Replacements in a minibinder against a DUF4093 domain-containing protein

The target was a DUF4093 domain-containing protein from Oscillospiraceae.

Target sequence: MIHIKQTVVVEGKYDLIKLSALVDALIIPTEGFRIFKDQEKLQMLKVLAEKNGLLILTDSDAAGFKIRAFLGSVIPKEQITHVYIPGISGKEKRKAEPSKEGLLGVEGVEDAVLIEALRRFTASNLSENTSQKISSYDLYTFGLSGGKDSAKRRRDFLISLGLPARMNSRALVEVLNRLMTYDEFVKAVHNL

Starting binder sequence: SSFMTEEERIDALVEEAAQLILELKANPGDKELGKKLQKVIDEFEELGQFEMVKPLKKILANQ

Predicted complex (target, then binder):
């Protein structure tokens, strides 16, 4: 059982049930996009974020990133820990059709994938002890944004790191600074 | 004519399970909540929803 001090935010009740078997934490579902209108739940999440921090764990698809963007717009960045699952092709057994993007969600990935994602993103961040941060300009300089072929190059880079292929430049900068030093980033990009 | 499809029954059980998990977090070891969760597990087993049974049994055992 993984102990998590932050309140864990997931998309739905299936995710809540699955994670409740793996983690010792308070887990709150957004219930999809209902969180956009649920002022009582949002106020509760703001209080919990201030007290314990939030850990956001959603599917690595458009809907999941929209929920993350919404919460990030109303809760201070320093109170949020983002956890991402890798893009794994498949379909949850309970569903008749795959998701629109063809990827397993939080409920559908193997327990080991979830445990690894949680450990990876809750480990101490070595980049907090470095003198150099990865910037949005670095993404541009290394061809990961702003160029004709940058979307394909960024997708290949994300996949090589076991990260969602869908990720905007701001989120990618934040994730990279959490996961690696500047020198490690330069080496990883040169190995594409 | 007021009856539930299997999918609607499963969704209702998922809602009940999620609520029971939250209540058990607030009231660890509560025997009545544990009995209710066991009943939900039994209903998922009857429906062949073993993907739900496994995590719920683990949650109940950790109480």
């Amino acid at each position: 059982m993984i102990h998590i001090k932050q309140t864990v935010v997931v998309e739905g009740k299936y995710d809540l049930i699955k994670l409740s078997a793996l983690v010792d934490a308070l887990i709150i579902p957004t219930e999809g996009f209902r969180i956009f209108k649920d002022q009582e739940k949002l106020q509760m999440l703001k209080v919990l974020a201030e007290k314990n921090g939030l850990l956001i764990l959603t599917d690595s698809d458009a809907a999941g990133f929209k929920i993350r963007a919404f919460l990030g717009s109303v809760i201070p960045k320093e109170q949020i820990t983002h956890v991402y699952i890798p893009g794994i092709s498949g379909k949850e057994k309970r569903k008749a059709e795959p998701s629109k993007e063809g990827l397993l969600g939080v409920e559908g990935v193997e327990d080991a994938v979830l445990i690894e994602a949680l450990r990876r993103f809750t480990a101490s961040n070595l980049s907090e002890n470095t003198s150099q941060k990865i910037s949005s300009y670095d993404l541009y300089t290394f061809g990961l944004s702003g160029g004709k072929d940058s979307a394909k190059r960024r997708r290949d880079f994300l996949i090589s790191l076991g990260l969602p292929a869908r990720m905007n430049s701001r989120a990618l900068v934040e994730v990279l600074n959490r996961l690696m030093t500047y020198d490690e980033f330069v080496k990883a990009v040169h190995n594409l | 004519s007021s009856f539930m499809t299997e999918e609607e029954r499963i969704d209702a059980l998922v809602e009940e399970a999620a609520q029971l998990i939250l209540e058990l977090k607030a009231n660890p070891g509560d025997k009545e909540l544990g009995k209710k969760l066991q009943k939900v597990i039994d209903e998922f087993e009857e429906l062949g929803q073993f993907e739900m049974v496994k995590p719920l049994k683990k949650i109940l055992a950790n109480q």

All structures and binding effects here are model predictions, not experimental findings.

The first design was A17T/M52Q. Binder A17, in helix 1, only grazed target I17, while M52, in helix 3, lay against target Y14 and I17. The predicted verdict was weaker binding. T17 reached target I17, but Q52 kept only Y14, so a polar amide may have covered this hydrophobic patch less well than methionine.

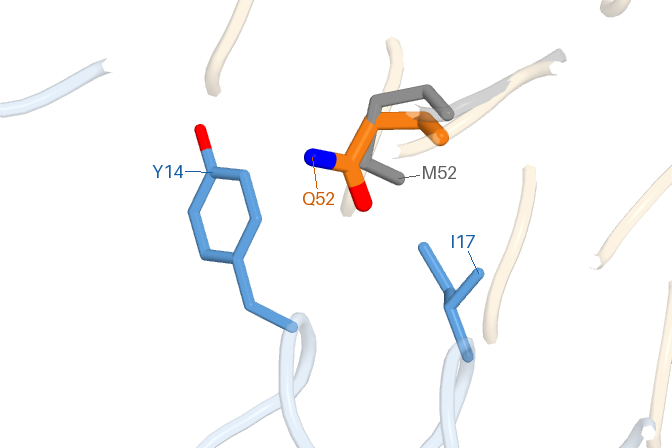
M52Q beside target Y14 and I17, with the old side chain gray, the new one orange and target residues blue. These views use one predicted model apiece and draw its polar contacts as dashes; some don't hold up in repeat predictions, and the text doesn't count them.

A18W/I21T changed two helix 1 residues of the starting binder: A18 touched target K13, and I21 touched target L16, I17 and S20. With both replaced, binding was expected to fall sharply. No reliable bound structure emerged. Tryptophan may have been too bulky, or threonine too polar.

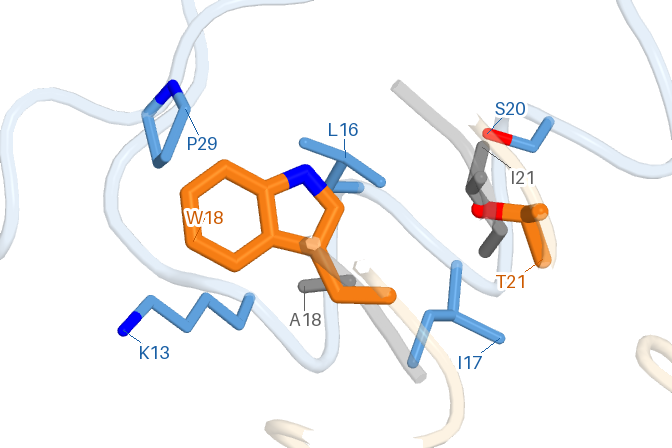
A18W/I21T with target K13, L16, I17 and S20.

A17V/M52Q again replaced the alanine near target I17 and the methionine on target Y14 and I17. Its computed effect was unfavorable. V17 met target I17, and Q52 again lost it. Since polar and nonpolar residues at binder position 17 fared alike, the shared M52Q was the likelier cause.

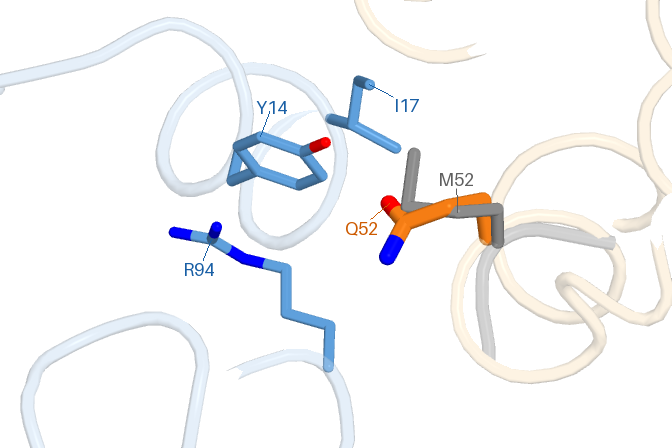
M52Q with target Y14, I17 and R94.

E15I/A17I replaced binder E15, which formed a salt bridge with target K13, and A17, at the edge of target I17. Predicted binding worsened greatly. The binder could not be placed with confidence. Isoleucine cannot form a salt bridge, though crowding at position 17 could also have contributed.

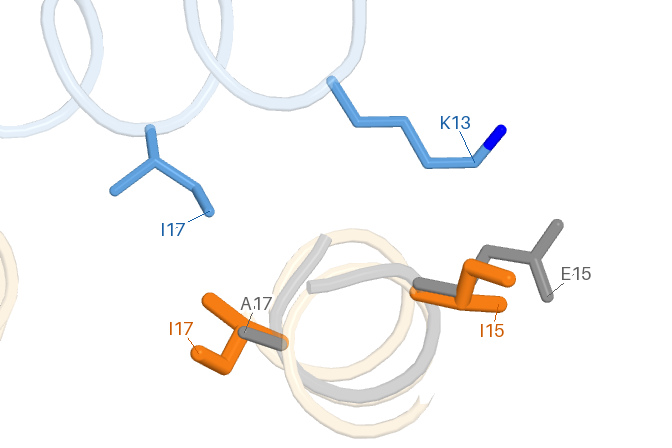
E15I/A17I with target K13 and I17.

E15D/P55L changed that same partner of target K13, plus a helix 3 proline resting on target I17. Binding was expected to increase, and this design replaced the starting binder as the parent. D15 kept the salt bridge, L55 touched both target I17 and K18, and binder I59 also reached I17. Leucine probably helped by offering more hydrophobic surface and suiting a helix better than proline.

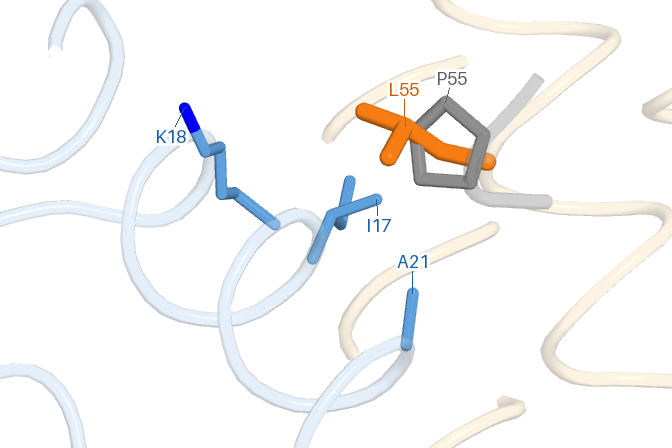
P55L with target I17, K18 and A21.

In I21F/L56M, both old residues lay on target I17, and I21 also touched target L16. The modelled effect was strongly unfavorable. There was no dependable complex to inspect, but a rigid aromatic ring may not have fitted at position 21. The methionine could not be cleared of blame either.

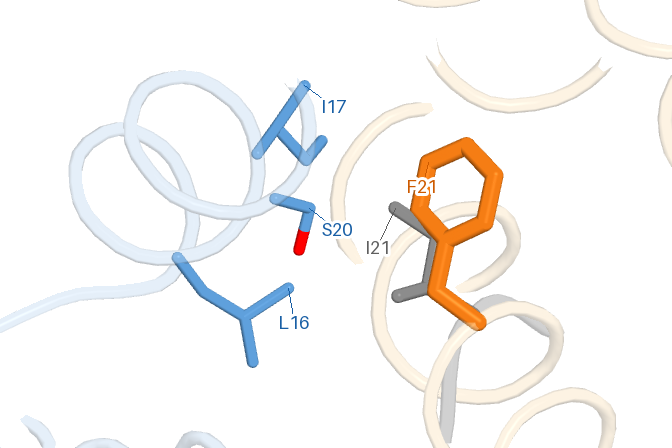
I21F with target L16, I17 and S20.

D15E/K31E restored glutamate opposite target K13 and changed a helix 2 lysine that had no lasting target contact. The predicted verdict was about the same binding, and the parent stayed. E15 kept the salt bridge, though near the target's like-charged E31, and binder position 31 remained out of contact. Either acid seemed to serve, which pointed to P55L as the source of the earlier gain.

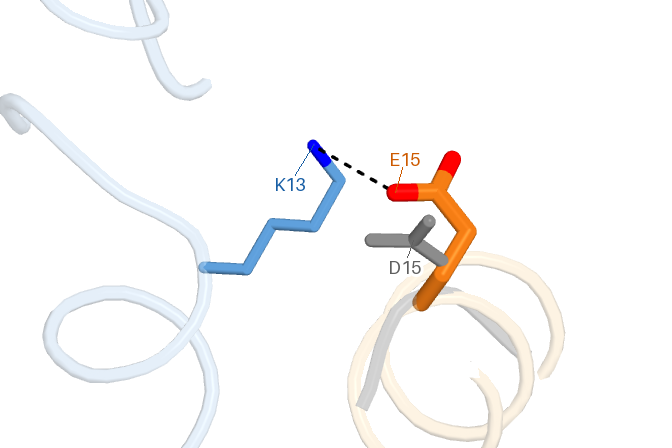
D15E with target K13.

K25R/I59D came next. Binder K25, in helix 1, paired with target D24 and touched A25 and L26, while I59, in helix 3, covered target I17, S20 and A21. Binding was expected to drop far below the parent's. No trustworthy pose was found. Burying a carboxylate against a largely nonpolar surface is costly, which made I59D a plausible cause.

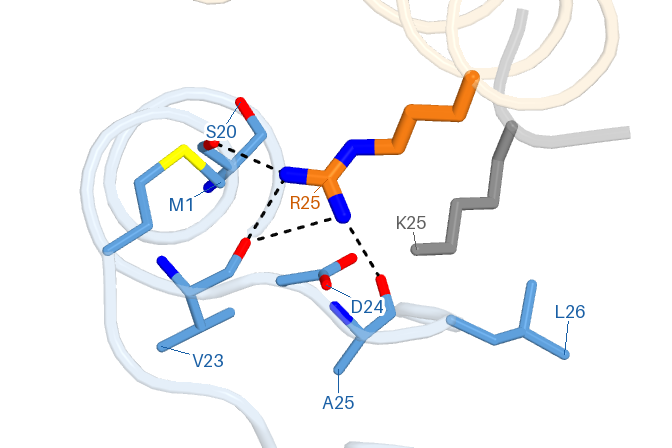
K25R with target S20, D24, A25 and L26.

I21V/K54R shortened the isoleucine on target L16 and I17 and replaced a helix 3 lysine that had no stable partner on the target. The computed effect was favorable, and both replacements joined the parent. R54 formed a salt bridge with target D111. V21 only brushed the target, while binder A18 gained contact with target I17. The new charge pair may have driven the gain, or valine may have let helix 1 settle better.

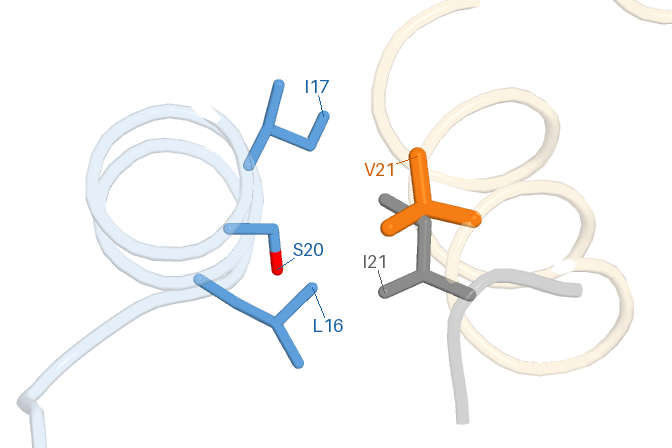
I21V with target L16, I17 and S20.

V14E/A18K altered binder V14, which lay on target K13 and Y14, and A18, on target K13 and I17. Predicted binding was much worse, with no convincing bound arrangement. Both replacements put charge into packing positions, and the new lysine may also have been repelled by target K13.

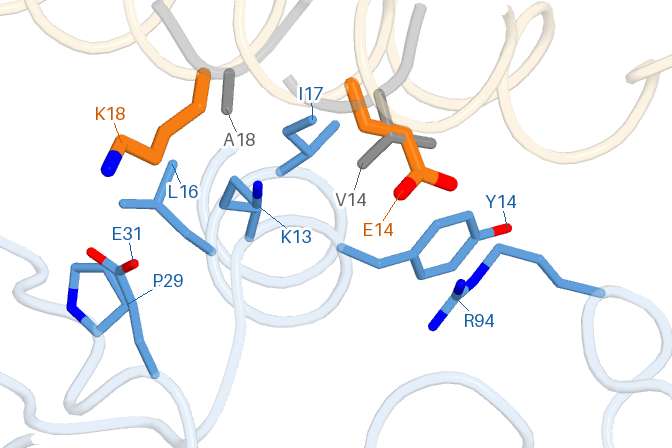
V14E/A18K with target K13, Y14, I17 and R94.

In K25R/R54Q, the old lysine hydrogen-bonded to the backbone of target A25, and the old arginine paired with target D111. Binding was expected to decrease greatly. R25 bonded to the backbone of target S20, V23 and A25, but Q54 lost hold of the target. The extra hydrogen bonds apparently did not make up for the D111 salt bridge, although K25R, present in two large losses, may itself have been harmful.

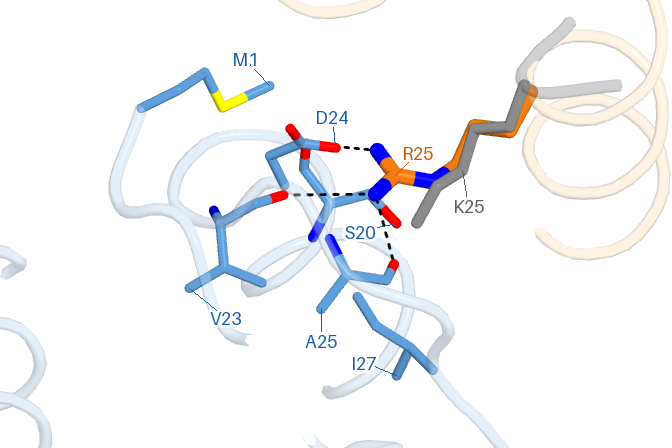
K25R with target S20, V23, D24 and A25.

V21L/L56Q replaced the valine skimming target L16, I17 and S20 and the leucine on target I17. The modelled effect was unfavorable. L21 met target I17, but Q56 hardly reached it and binder A18 lost it. Poorer hydrophobic cover of that isoleucine was a likely reason.

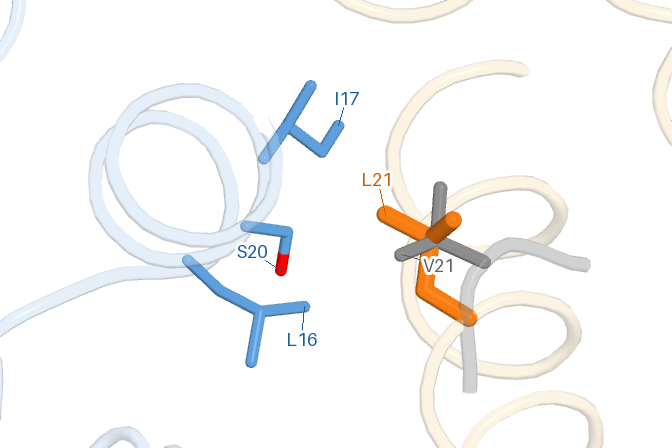
V21L with target L16, I17 and S20.

I59M/N62Y changed the end of helix 3, where I59 sat on target I17, S20 and A21, and N62 lightly touched target M1 and A21. The predicted verdict was weaker binding. Y62 rested against target M1, but M59 lost target I17. A gain at the rim perhaps could not offset a loss in the middle.

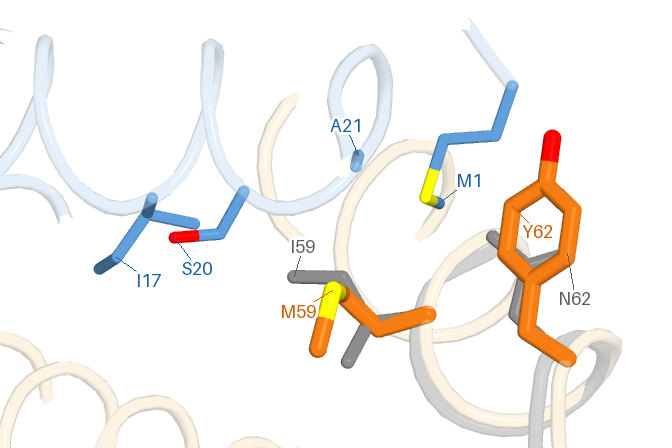
I59M/N62Y with target M1, I17, S20 and A21.

V21L/L55F enlarged the valine near target L16, I17 and S20, along with L55, which by then touched target Y14, K18 and A21. Binding was expected to decline relative to the parent. L21 contacted target L16 and I17, but F55 lost target Y14. Binder A18 lost target I17 in both V21L designs, suggesting that leucine nudged helix 1 out of place.

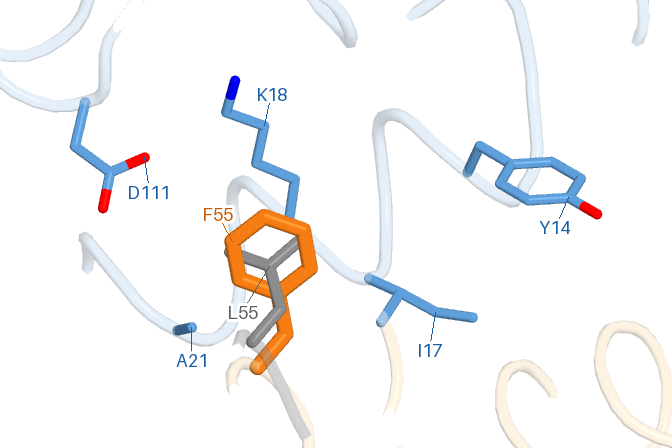
L55F with target Y14, I17, K18 and A21.

In K58R/I59F, the old lysine touched target A21 and paired with D111, and the isoleucine covered target I17, S20 and A21. The computed effect was roughly neutral, so the parent was kept. R58 retained its contacts and added target L22 and a hydrogen bond to the A21 backbone, while F59 lost target I17. Gain and loss may have cancelled.

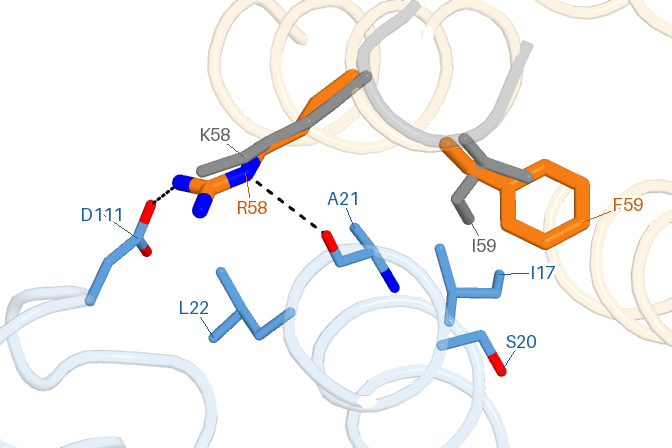
K58R/I59F with target I17, S20, A21, L22 and D111.

V14I/L22E changed two helix 1 residues, V14 on target K13 and Y14, and L22 on target L16. Predicted binding improved, and this became the parent. I14 extended to target R94, E22 still lay on target L16, and binder K25 gained a hydrogen bond to target S20. Isoleucine's extra carbon may have filled space, or E22 may have helped orient K25. Neither was tested alone.

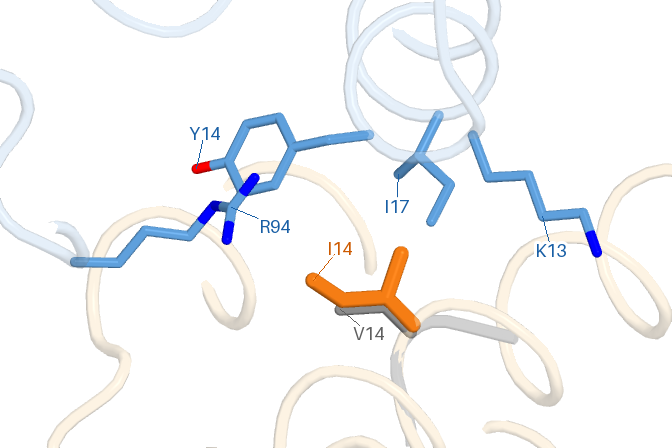
V14I with target K13, Y14, I17 and R94.

E22K/I59R replaced the glutamate on target L16 and the isoleucine on target I17, S20 and A21. Binding was expected to fall steeply. K22 still touched target L16, but R59 kept only target S20, and binder K25 lost its hydrogen bonds to the target. As with aspartate, charge at position 59 probably suited the surface poorly, though the reversal at position 22 may have added to the loss.

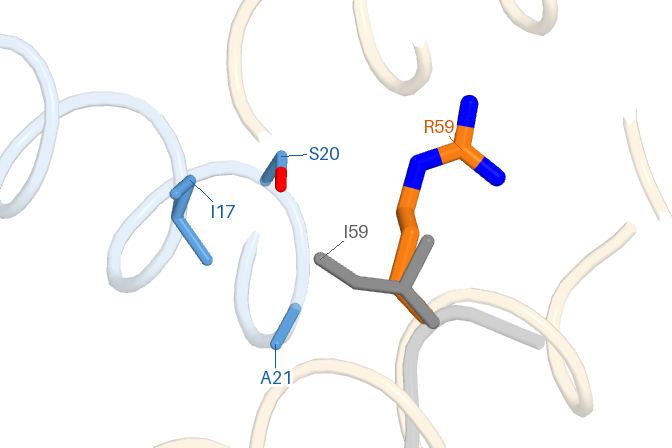
I59R with target I17, S20 and A21.

The best design overall was V14I/E15D/I21V/L22E/K54R/P55L, with a confidently modelled interface and far better predicted binding than the starting binder.

Final binder sequence: SSFMTEEERIDALIDEAAQLVEELKANPGDKELGKKLQKVIDEFEELGQFEMVRLLKKILANQ

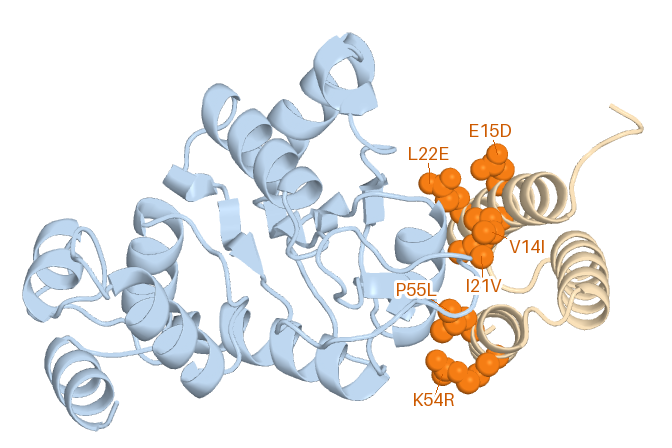
The whole final complex, with the target pale blue, the binder pale orange and side chains that differ from the start as orange spheres.

The predictions favored a hydrophobic center over target Y14, I17 and A21, built from binder I14 and A18 in helix 1 and M52, L55, L56 and I59 in helix 3, with a modest valine at position 21. Around it they favored complementary charges: an acid at binder position 15 for target K13, and positive residues at 54 and 58 for target D111. In the final model, binder D11 also paired with target R94, and K25 hydrogen-bonded to target S20 and the A25 backbone.

They argued against designs with charge at binder positions 14, 18 or 59, aromatic bulk at 18, 21 or 55, glutamine at 52 or 56, or a lost salt bridge at 15 or 54. Because the replacements came in pairs, each of these single-position lessons remains an inference.